# Designing a minibinder for phosphofructokinase

The target is phosphofructokinase from Pseudomonadota.

Target sequence: MSLNVLDRGSNLEYRFVPEGPTVSQLEWQAILAAIEATEGKWLIASGSIPNGIPQDAYAQIARIAARHGRRFVLDTSGPALRAALGQGIELAKPSLGELEHLVGRVLPDRRDQEDEAMALVRSGAARMVAVTLGADGAFLATPEGVLRRAAMDVAVHSAVGAGDAFLAGMTLALARGDSPAEALAWGTAAGAAAIVCAGTARLRRADVEARYRELCSAPPPQPRSARQIEPVTEAVAGGDDG

Starting binder: MDFDDLSSSELAALLLESPDADLIFVSMSKNKARVAIFNKNGNVRFFDSRDGKPLRFFRRRRR

Co-folded model of the target and the binder:
Amino acid sequence: MSLNVLDRGSNLEYRFVPEGPTVSQLEWQAILAAIEATEGKWLIASGSIPNGIPQDAYAQIARIAARHGRRFVLDTSGPALRAALGQGIELAKPSLGELEHLVGRVLPDRRDQEDEAMALVRSGAARMVAVTLGADGAFLATPEGVLRRAAMDVAVHSAVGAGDAFLAGMTLALARGDSPAEALAWGTAAGAAAIVCAGTARLRRADVEARYRELCSAPPPQPRSARQIEPVTEAVAGGDDG
Amino acid sequence: MDFDDLSSSELAALLLESPDADLIFVSMSKNKARVAIFNKNGNVRFFDSRDGKPLRFFRRRRR
């Protein structure tokens, strides 16, 4: 049985799921063996670690991916994320709140957010870090710098699955050889398509493609007086076009 | 029965419409771990730890 609760103070939807059975050591080892035996060039891992699976599970998966030359994409938070940093992550996708928890402080300014994400990239904690900002869009820290996209202006049916769709859109774009900038655009489009899904409708490739074409029809985002920032200059809100 | 692993379902739909995908998807949730293996031929194989079952596969055909 699952229950949904809306927190009126934050307009967030909460879901209460009864605690399930523990994943056994044998089941965990079978999962690792399945991952090891497979030929895929990309590996996505997503979600909170269930009871019975070690806290460093994603670090173990990252090392398997590295041994097989696979590019590892990770969407998790907290100690599970911290344990996997530096173990061979091609792309990590924290939300802003998850990034704040990782670094131990609130990051209210765009520059602070970008600087912390870039620090992860420069230290080798992950090759790229995509930070999702909800209504403020997302940015992608890469070895070449920061790329930013505003959220698409779409009617919201449900935010459930938006992060997963964003991650899938980015990963599929990267896997087919698209640039990081194109991957960020595909992720943004996929997230938007997921947010507008009604009822039990499944997200379709055509929906993502329609959002991507809509995004590409808009003028390209411009850097805000990029990198010339005065120490006391007030930061302008918004994404790349701010 | 309502399964709350929406992320797995949404990503599988997106990946299945990309038949050249060469990708492993590990989805973890509160009570299970799932591995979806996407092959270039459009086949998807699943392993779901919730019931202790071995790898299972579902065939999908290109449209």
């Amino acid at each position: 049985m699952s229950l949904n609760v809306l927190d009126r103070g934050s307009n967030l939807e909460y879901r209460f799921v009864p605690e399930g059975p523990t994943v056994s050591q044998l089941e965990w080892q079978a999962i690792l063996a399945a991952i090891e035996a497979t030929e895929g060039k990309w590996l996505i891992a997503s979600g909170s670690i269930p009871n019975g699976i070690p806290q460093d599970a994603y670090a173990q998966i990252a090392r398997i991916a590295a041994r097989h030359g696979r590019r590892f994409v990770l969407d998790t938070s907290g100690p599970a994320l911290r344990a996997a940093l530096g173990q061979g992550i091609e792309l990590a996708k924290p939300s802003l709140g998850e990034l704040e928890h990782l670094v131990g402080r609130v990051l209210p300014d765009r520059r602070d957010q970008e600087d912390e994400a870039m620090a992860l990239v420069r230290s080798g904690a992950a090759r790229m870090v995509a930070v999702t900002l909800g209504a403020d869009g997302a940015f992608l820290a890469t070895p070449e710098g920061v790329l930013r996209r505003a959220a698409m202006d779409v009617a919201v049916h449900s935010a459930v699955g938006a992060g997963d769709a964003f991650l899938a859109g980015m990963t599929l774009a990267l896997a087919r050889g698209d640039s990081p900038a194109e991957a960020l655009a595909w992720g943004t489009a996929a997230g938007a398509a997921a947010i507008v899904c009604a009822g039990t409708a499944r997200l379709r490739r055509a929906d993502v493609e329609a959002r991507y074409r809509e995004l590409c029809s808009a003028p390209p985002p411009q850097p805000r007086s990029a990198r010339q920032i005065e120490p006391v200059t007030e930061a302008v809100a918004g994404g790349d076009d701010g | 029965m309502d399964f709350d692993d929406l992320s797995s379902s949404e990503l599988a739909a997106l990946l299945l419409e990309s038949p050249d995908a060469d990708l492993i998807f590990v989805s973890m949730s509160k009570n299970k771990a799932r591995v979806a293996i996407f092959n270039k031929n459009g086949n998807v194989r699943f392993f779901d730890s919730r019931d202790g079952k071995p790898l299972r596969f579902f065939r999908r055909r290109r449209r």

Every structure and binding effect described here comes from prediction, and none has been measured.

## Lys30Met/Val35Glu

Lys30Met/Val35Glu is strongly disfavored by the calculation, so the starting binder remains the current lead. Binder Lys30 grazes target Pro50 and Asn51, while Val35, on the binder's second strand, lies near target Ile31 and Ile35. The variant cannot be placed reliably. A charge beside those isoleucines may be costly, but either swap could be responsible.

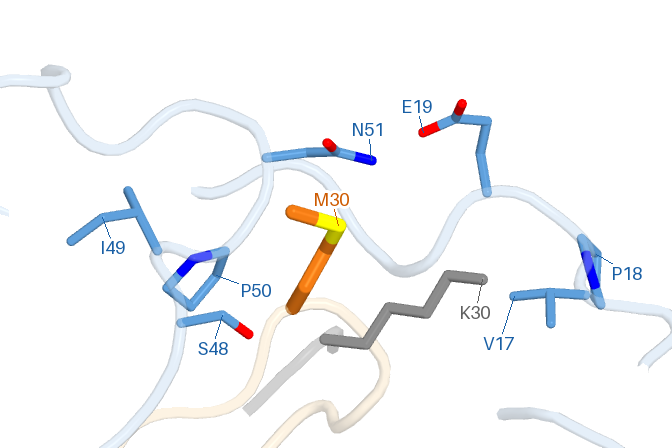
Lys30Met, with the old side chain gray, the new one orange, and target residues including Pro50 and Asn51 blue. These views use one predicted model apiece and draw its polar contacts as dashes; the text counts only contacts that most of the models share.

## Leu6Val/Leu55Phe

Leu6Val/Leu55Phe is predicted to be harmless but no improvement, and is not kept. The shorter valine loses this binder loop's contact with target Val160, and position 55 finds no stable partner with either side chain. The binder shifts, gaining contacts with target Asp164 and Ala168 that may compensate.

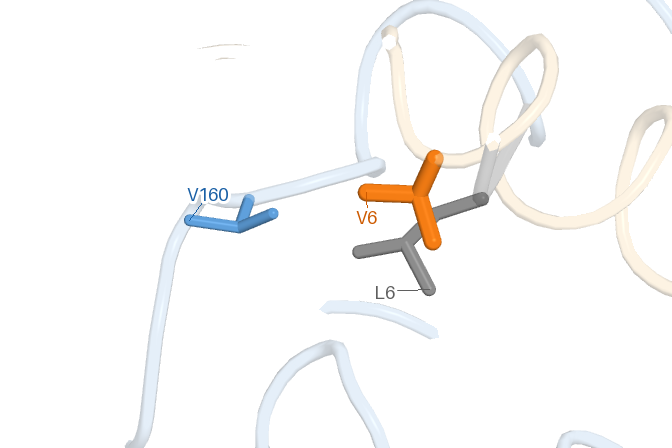
Leu6Val beside target Val160.

## Glu10Asp/Asp22Glu

Glu10Asp/Asp22Glu comes out ahead in the prediction and becomes the current lead. Binder Glu10 sits in a loop near target Asp164, another negative charge. In the shifted pose, the shorter Asp10 instead brushes target Arg202, plausibly easing repulsion. Binder Glu22 still rests against target Gly40 but loses the backbone hydrogen bonds to Lys41 and Trp42. Neither swap can be credited alone.

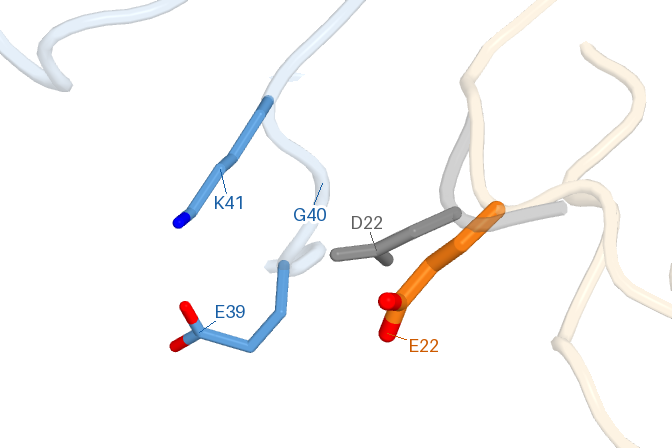
Asp22Glu with target Glu39, Gly40 and Lys41.

## Glu17Asp/Arg50Asp

The predicted effect of Glu17Asp/Arg50Asp is neutral, leaving the current lead in place. Binder Asp17 preserves the contact with target Arg204 and the hydrogen bond to Arg205's backbone, so a shorter acid seems sufficient. Binder loop position 50 only skims target Glu27 with either charge.

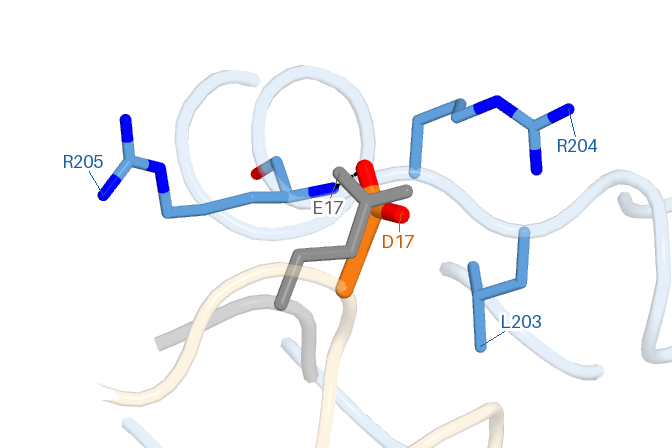
Glu17Asp alongside target Leu203, Arg204 and Arg205.

## Pro19Ala/Ser49Thr

Pro19Ala/Ser49Thr comes out behind in the prediction and is dropped. Binder position 19 stays marginally in touch with target Arg205, while position 49 trades target Ile31 for Val23. As the pose moves, binder Leu15 loses target Ala168. Removing proline's rigidity may loosen its loop, though the contacts do not settle the cause.

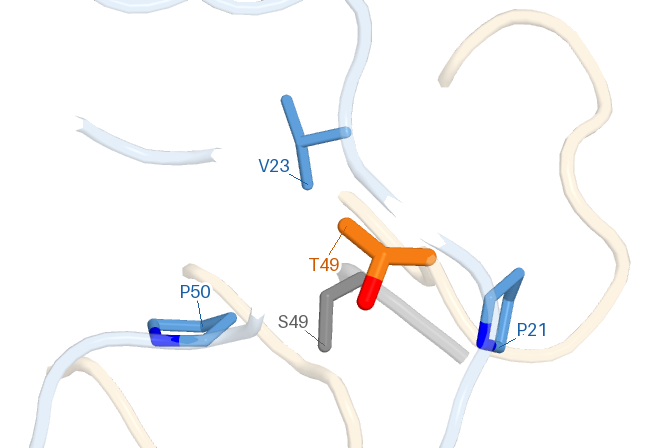
Ser49Thr near target Pro21, Val23 and Pro50, with the old binder overlaid on the new pose.

## Leu23Asn/Lys30Arg

For Leu23Asn/Lys30Arg, the predicted effect is negative, and the current lead stands. Leu23, on the binder's first strand, lies against target Trp42 and Ile44; polar asparagine keeps only Ile44. Binder Arg30 engages more than lysine does, hydrogen bonding with target Ser48 and Asn51. Those gains apparently fail to offset lost hydrophobic packing, including binder Leu15 against target Ala168.

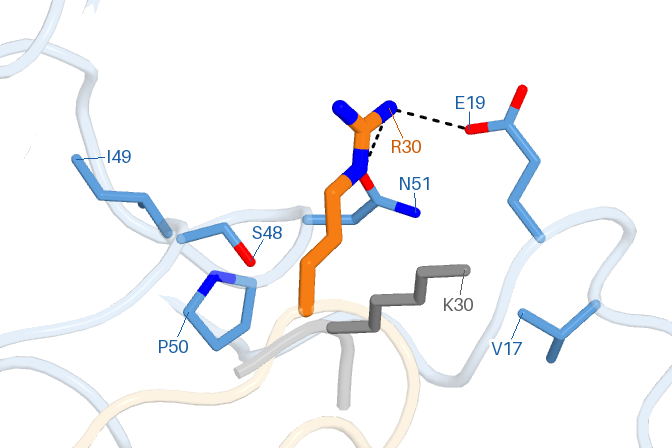
Lys30Arg with target Ser48, Ile49, Pro50 and Asn51.

## Leu16Tyr/Met28Trp

Leu16Tyr/Met28Trp is predicted to be very harmful and is discarded. Binder Leu16 nestles among target Ala168, Leu172, Ala190 and Leu203. Met28, on the binder's first strand, fits against target Trp28, Ile49, Pro50 and Tyr58. No dependable pose emerges for the variant, suggesting that at least one of these hydrophobic sites cannot accommodate a bulky ring.

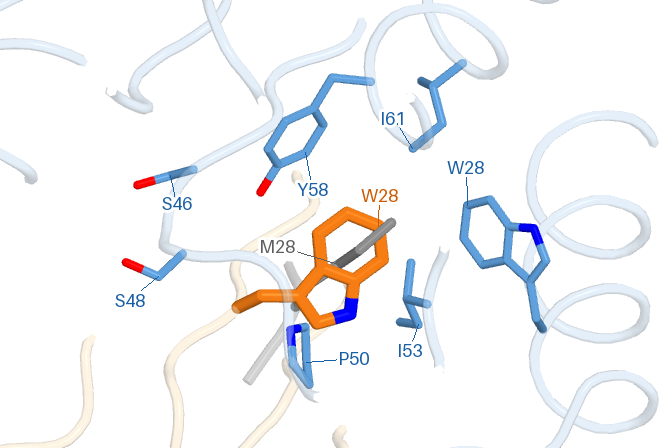
Met28Trp among target Trp28, Pro50, Ile53 and Tyr58.

## Glu17Gln/Asn31Phe

Glu17Gln/Asn31Phe comes out level in the prediction and is not carried forward. Binder Gln17 still touches target Arg204, but its hydrogen bond moves from the backbone of Arg205 to that of Leu203. Binder loop position 31 exchanges target Gly20 for Pro21. A negative charge at position 17 appears dispensable.

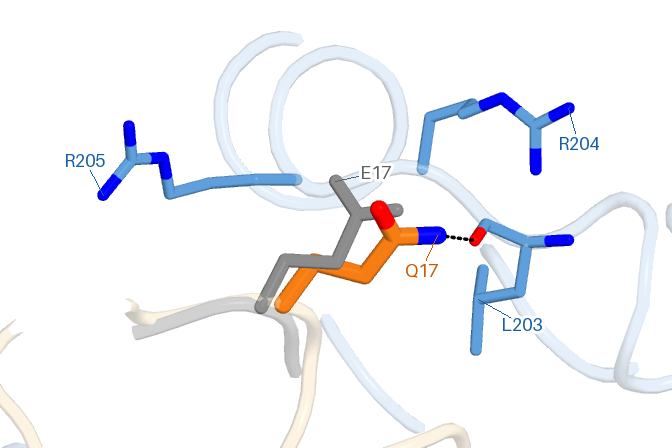
Glu17Gln next to target Leu203, Arg204 and Arg205.

## Phe25Asp/Ser29Asn

The calculation heavily disfavors Phe25Asp/Ser29Asn, so neither swap stays. On the binder's first strand, Phe25 leans on target Ile44, while Ser29 hardly reaches target Ser48 and Pro50. The variant's placement is uncertain. Replacing a hydrophobic ring with a charge beside isoleucine is a likely cost, although Asn29 may contribute.

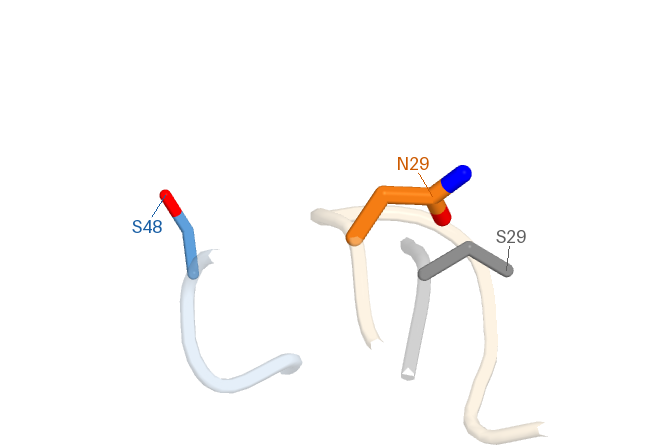
Ser29Asn beside target Ser48.

## Met1Glu/Met28Asn

Met1Glu/Met28Asn falls far behind in the prediction and is set aside. Binder Met1 has no lasting target contact, whereas Met28 occupies the pocket around target Trp28 and Tyr58. The variant has no trustworthy pose to inspect, but short, polar asparagine seems a poor substitute for methionine's flexible, oily chain.

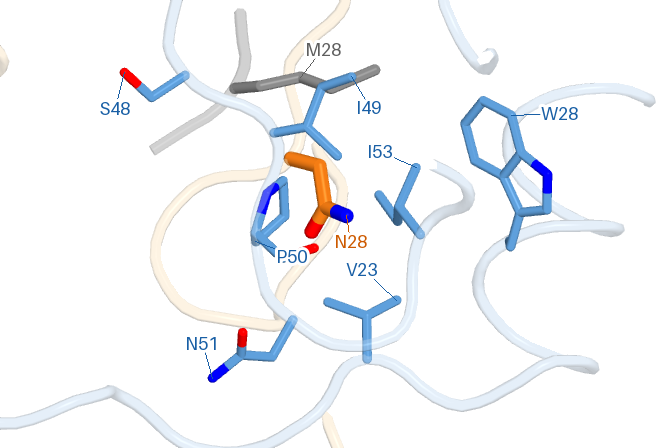
Met28Asn near target Trp28, Ile49 and Pro50, with the variant overlaid on the earlier pose.

## Ser49Thr/Pro54Gly

Ser49Thr/Pro54Gly is strongly favored by the calculation and becomes the current lead. Binder Ser49 touches target Ile31; threonine, with its extra methyl group, also reaches Val23 and Glu27. Binder Pro54 has no regular partner, but in the shifted pose the backbones of Gly54, Arg50 and Gly52 all hydrogen bond to target Glu27.

Glycine supplies flexibility and a backbone NH that proline lacks, which may let the loop curl around the carboxylate. Ser49Thr also appears in the disfavored Pro19Ala variant, so any benefit from threonine seems to depend on context.

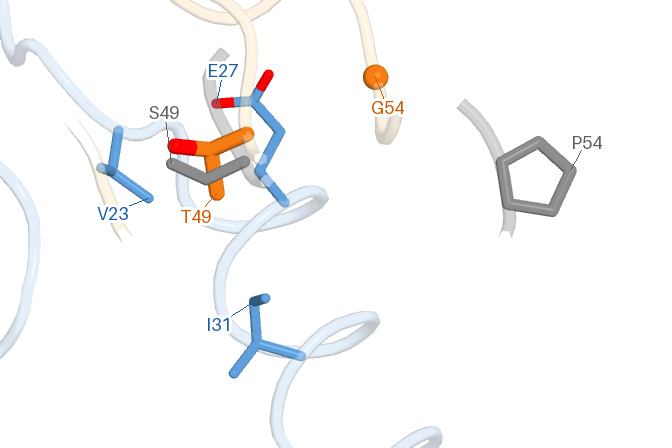
Ser49Thr/Pro54Gly with target Val23, Glu27 and Ile31.

## Val26Ser/Met28Arg

Val26Ser/Met28Arg has a large negative predicted effect and is not kept. Binder Val26 contacts target Ile35 and Ala45, and its backbone pairs with Ile44 and Ser46. Binder Met28's pocket now includes target Ile53. The variant finds no convincing pose, probably because a hydroxyl and a positive charge are poor partners for these nonpolar surfaces.

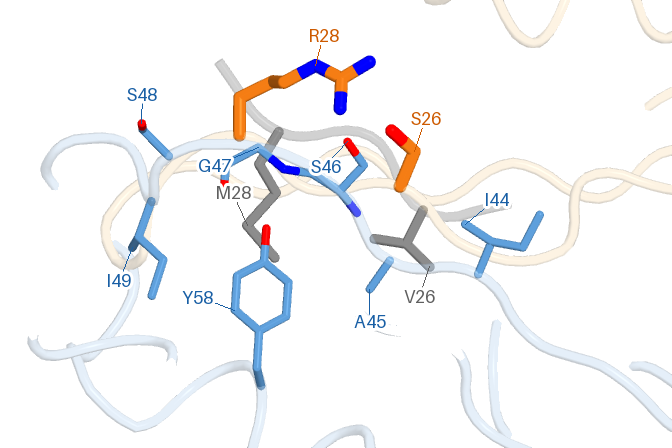
Val26Ser/Met28Arg near target Ala45, Ile49 and Tyr58, with the variant overlaid on the earlier pose.

## Asp10Ala/Arg63Ser

Asp10Ala/Arg63Ser makes little predicted difference, and the current lead holds. Binder Ala10 gives up the hydrogen bond that Asp10 now makes to target Thr200. At the binder's tail, Ser63 removes a positive charge near target Arg204. The effects may cancel, or both may be minor.

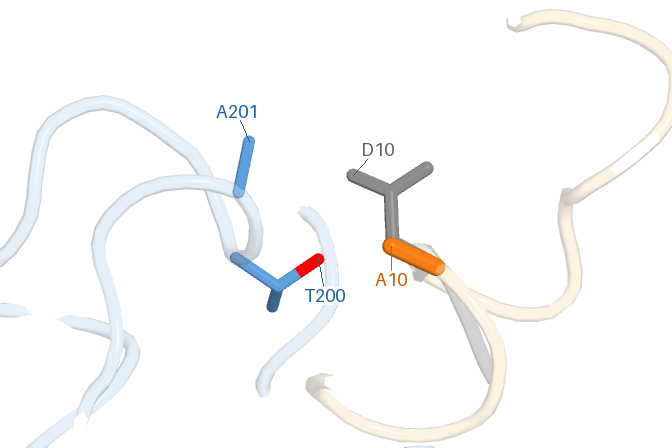
Asp10Ala beside target Thr200 and Ala201.

## Val26Lys/Arg50Asp

The prediction puts Val26Lys/Arg50Asp far behind, so it is dropped. No reliable complex emerges, but lysine would bring a long, charged chain to valine's site against target Ile35 and Ala45. Arg50Asp is tolerated in an earlier variant, which points toward Lys26. However, binder Arg50's backbone now bonds to target Glu27, so an acid there could also hurt.

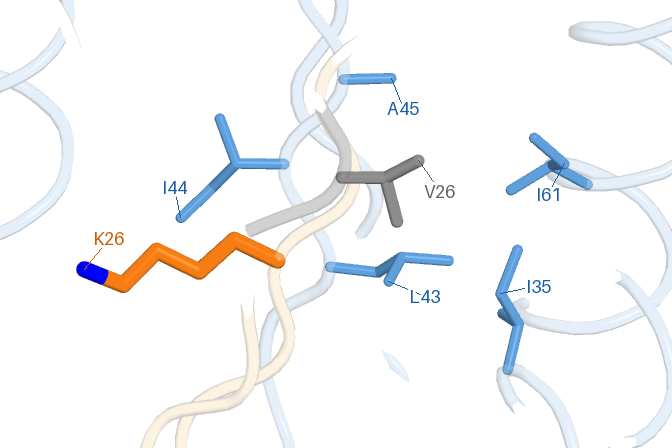
Val26Lys among target Ile35, Leu43, Ala45 and Ile61.

## Leu15Glu/Glu17Lys

Leu15Glu/Glu17Lys is predicted to be severely harmful, leaving the current lead unchanged. Binder Leu15 covers target Ala168 and Leu172, while binder Glu17 meets target Arg204 and Arg205. The variant's position is unresolved. Burying an acid and bringing lysine near arginines are both plausible penalties.

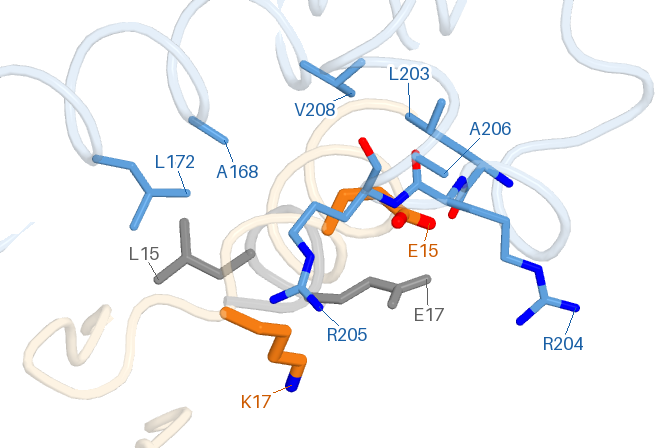
Leu15Glu/Glu17Lys near target Ala168, Leu172, Arg204 and Arg205, with the variant overlaid on the earlier pose.

## The resulting binder

The best design carries Glu10Asp/Asp22Glu/Ser49Thr/Pro54Gly. It comes out far ahead of the start in the prediction, with a confidently modelled interface.

Final binder: MDFDDLSSSDLAALLLESPDAELIFVSMSKNKARVAIFNKNGNVRFFDTRDGKGLRFFRRRRR

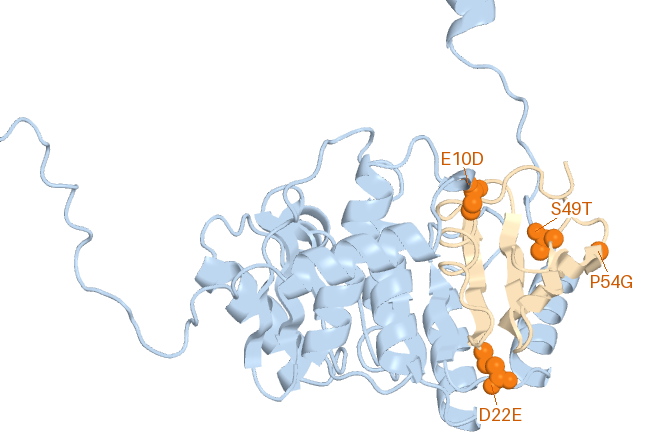
The final complex, with the target pale blue, the binder pale orange and side chains that differ from the start as orange spheres.

## What this target wants

The predictions favor a binder strand whose backbone pairs with target Trp42, Ile44 and Ser46, carrying hydrophobic side chains at binder Leu23, Ile24, Phe25, Val26 and Met28. Compact valine appears to suit position 26, and flexible methionine position 28. Binder Leu15 and Leu16 cover another hydrophobic patch around target Ala168 and Leu172.

Around target Glu27, the calculation favors a loop offering backbone hydrogen bonds, with binder Thr49 and Gly54 together. Binder position 17 accepts glutamate, aspartate or glutamine, and position 10 seems suited to a short side chain that keeps clear of target Asp164.

Because the swaps come in pairs, single-position rules remain inferences. Still, the predictions argue against polar or charged replacements in either hydrophobic patch, bulky rings at binder positions 16 and 28, and a positive charge at position 17 facing the target's arginines.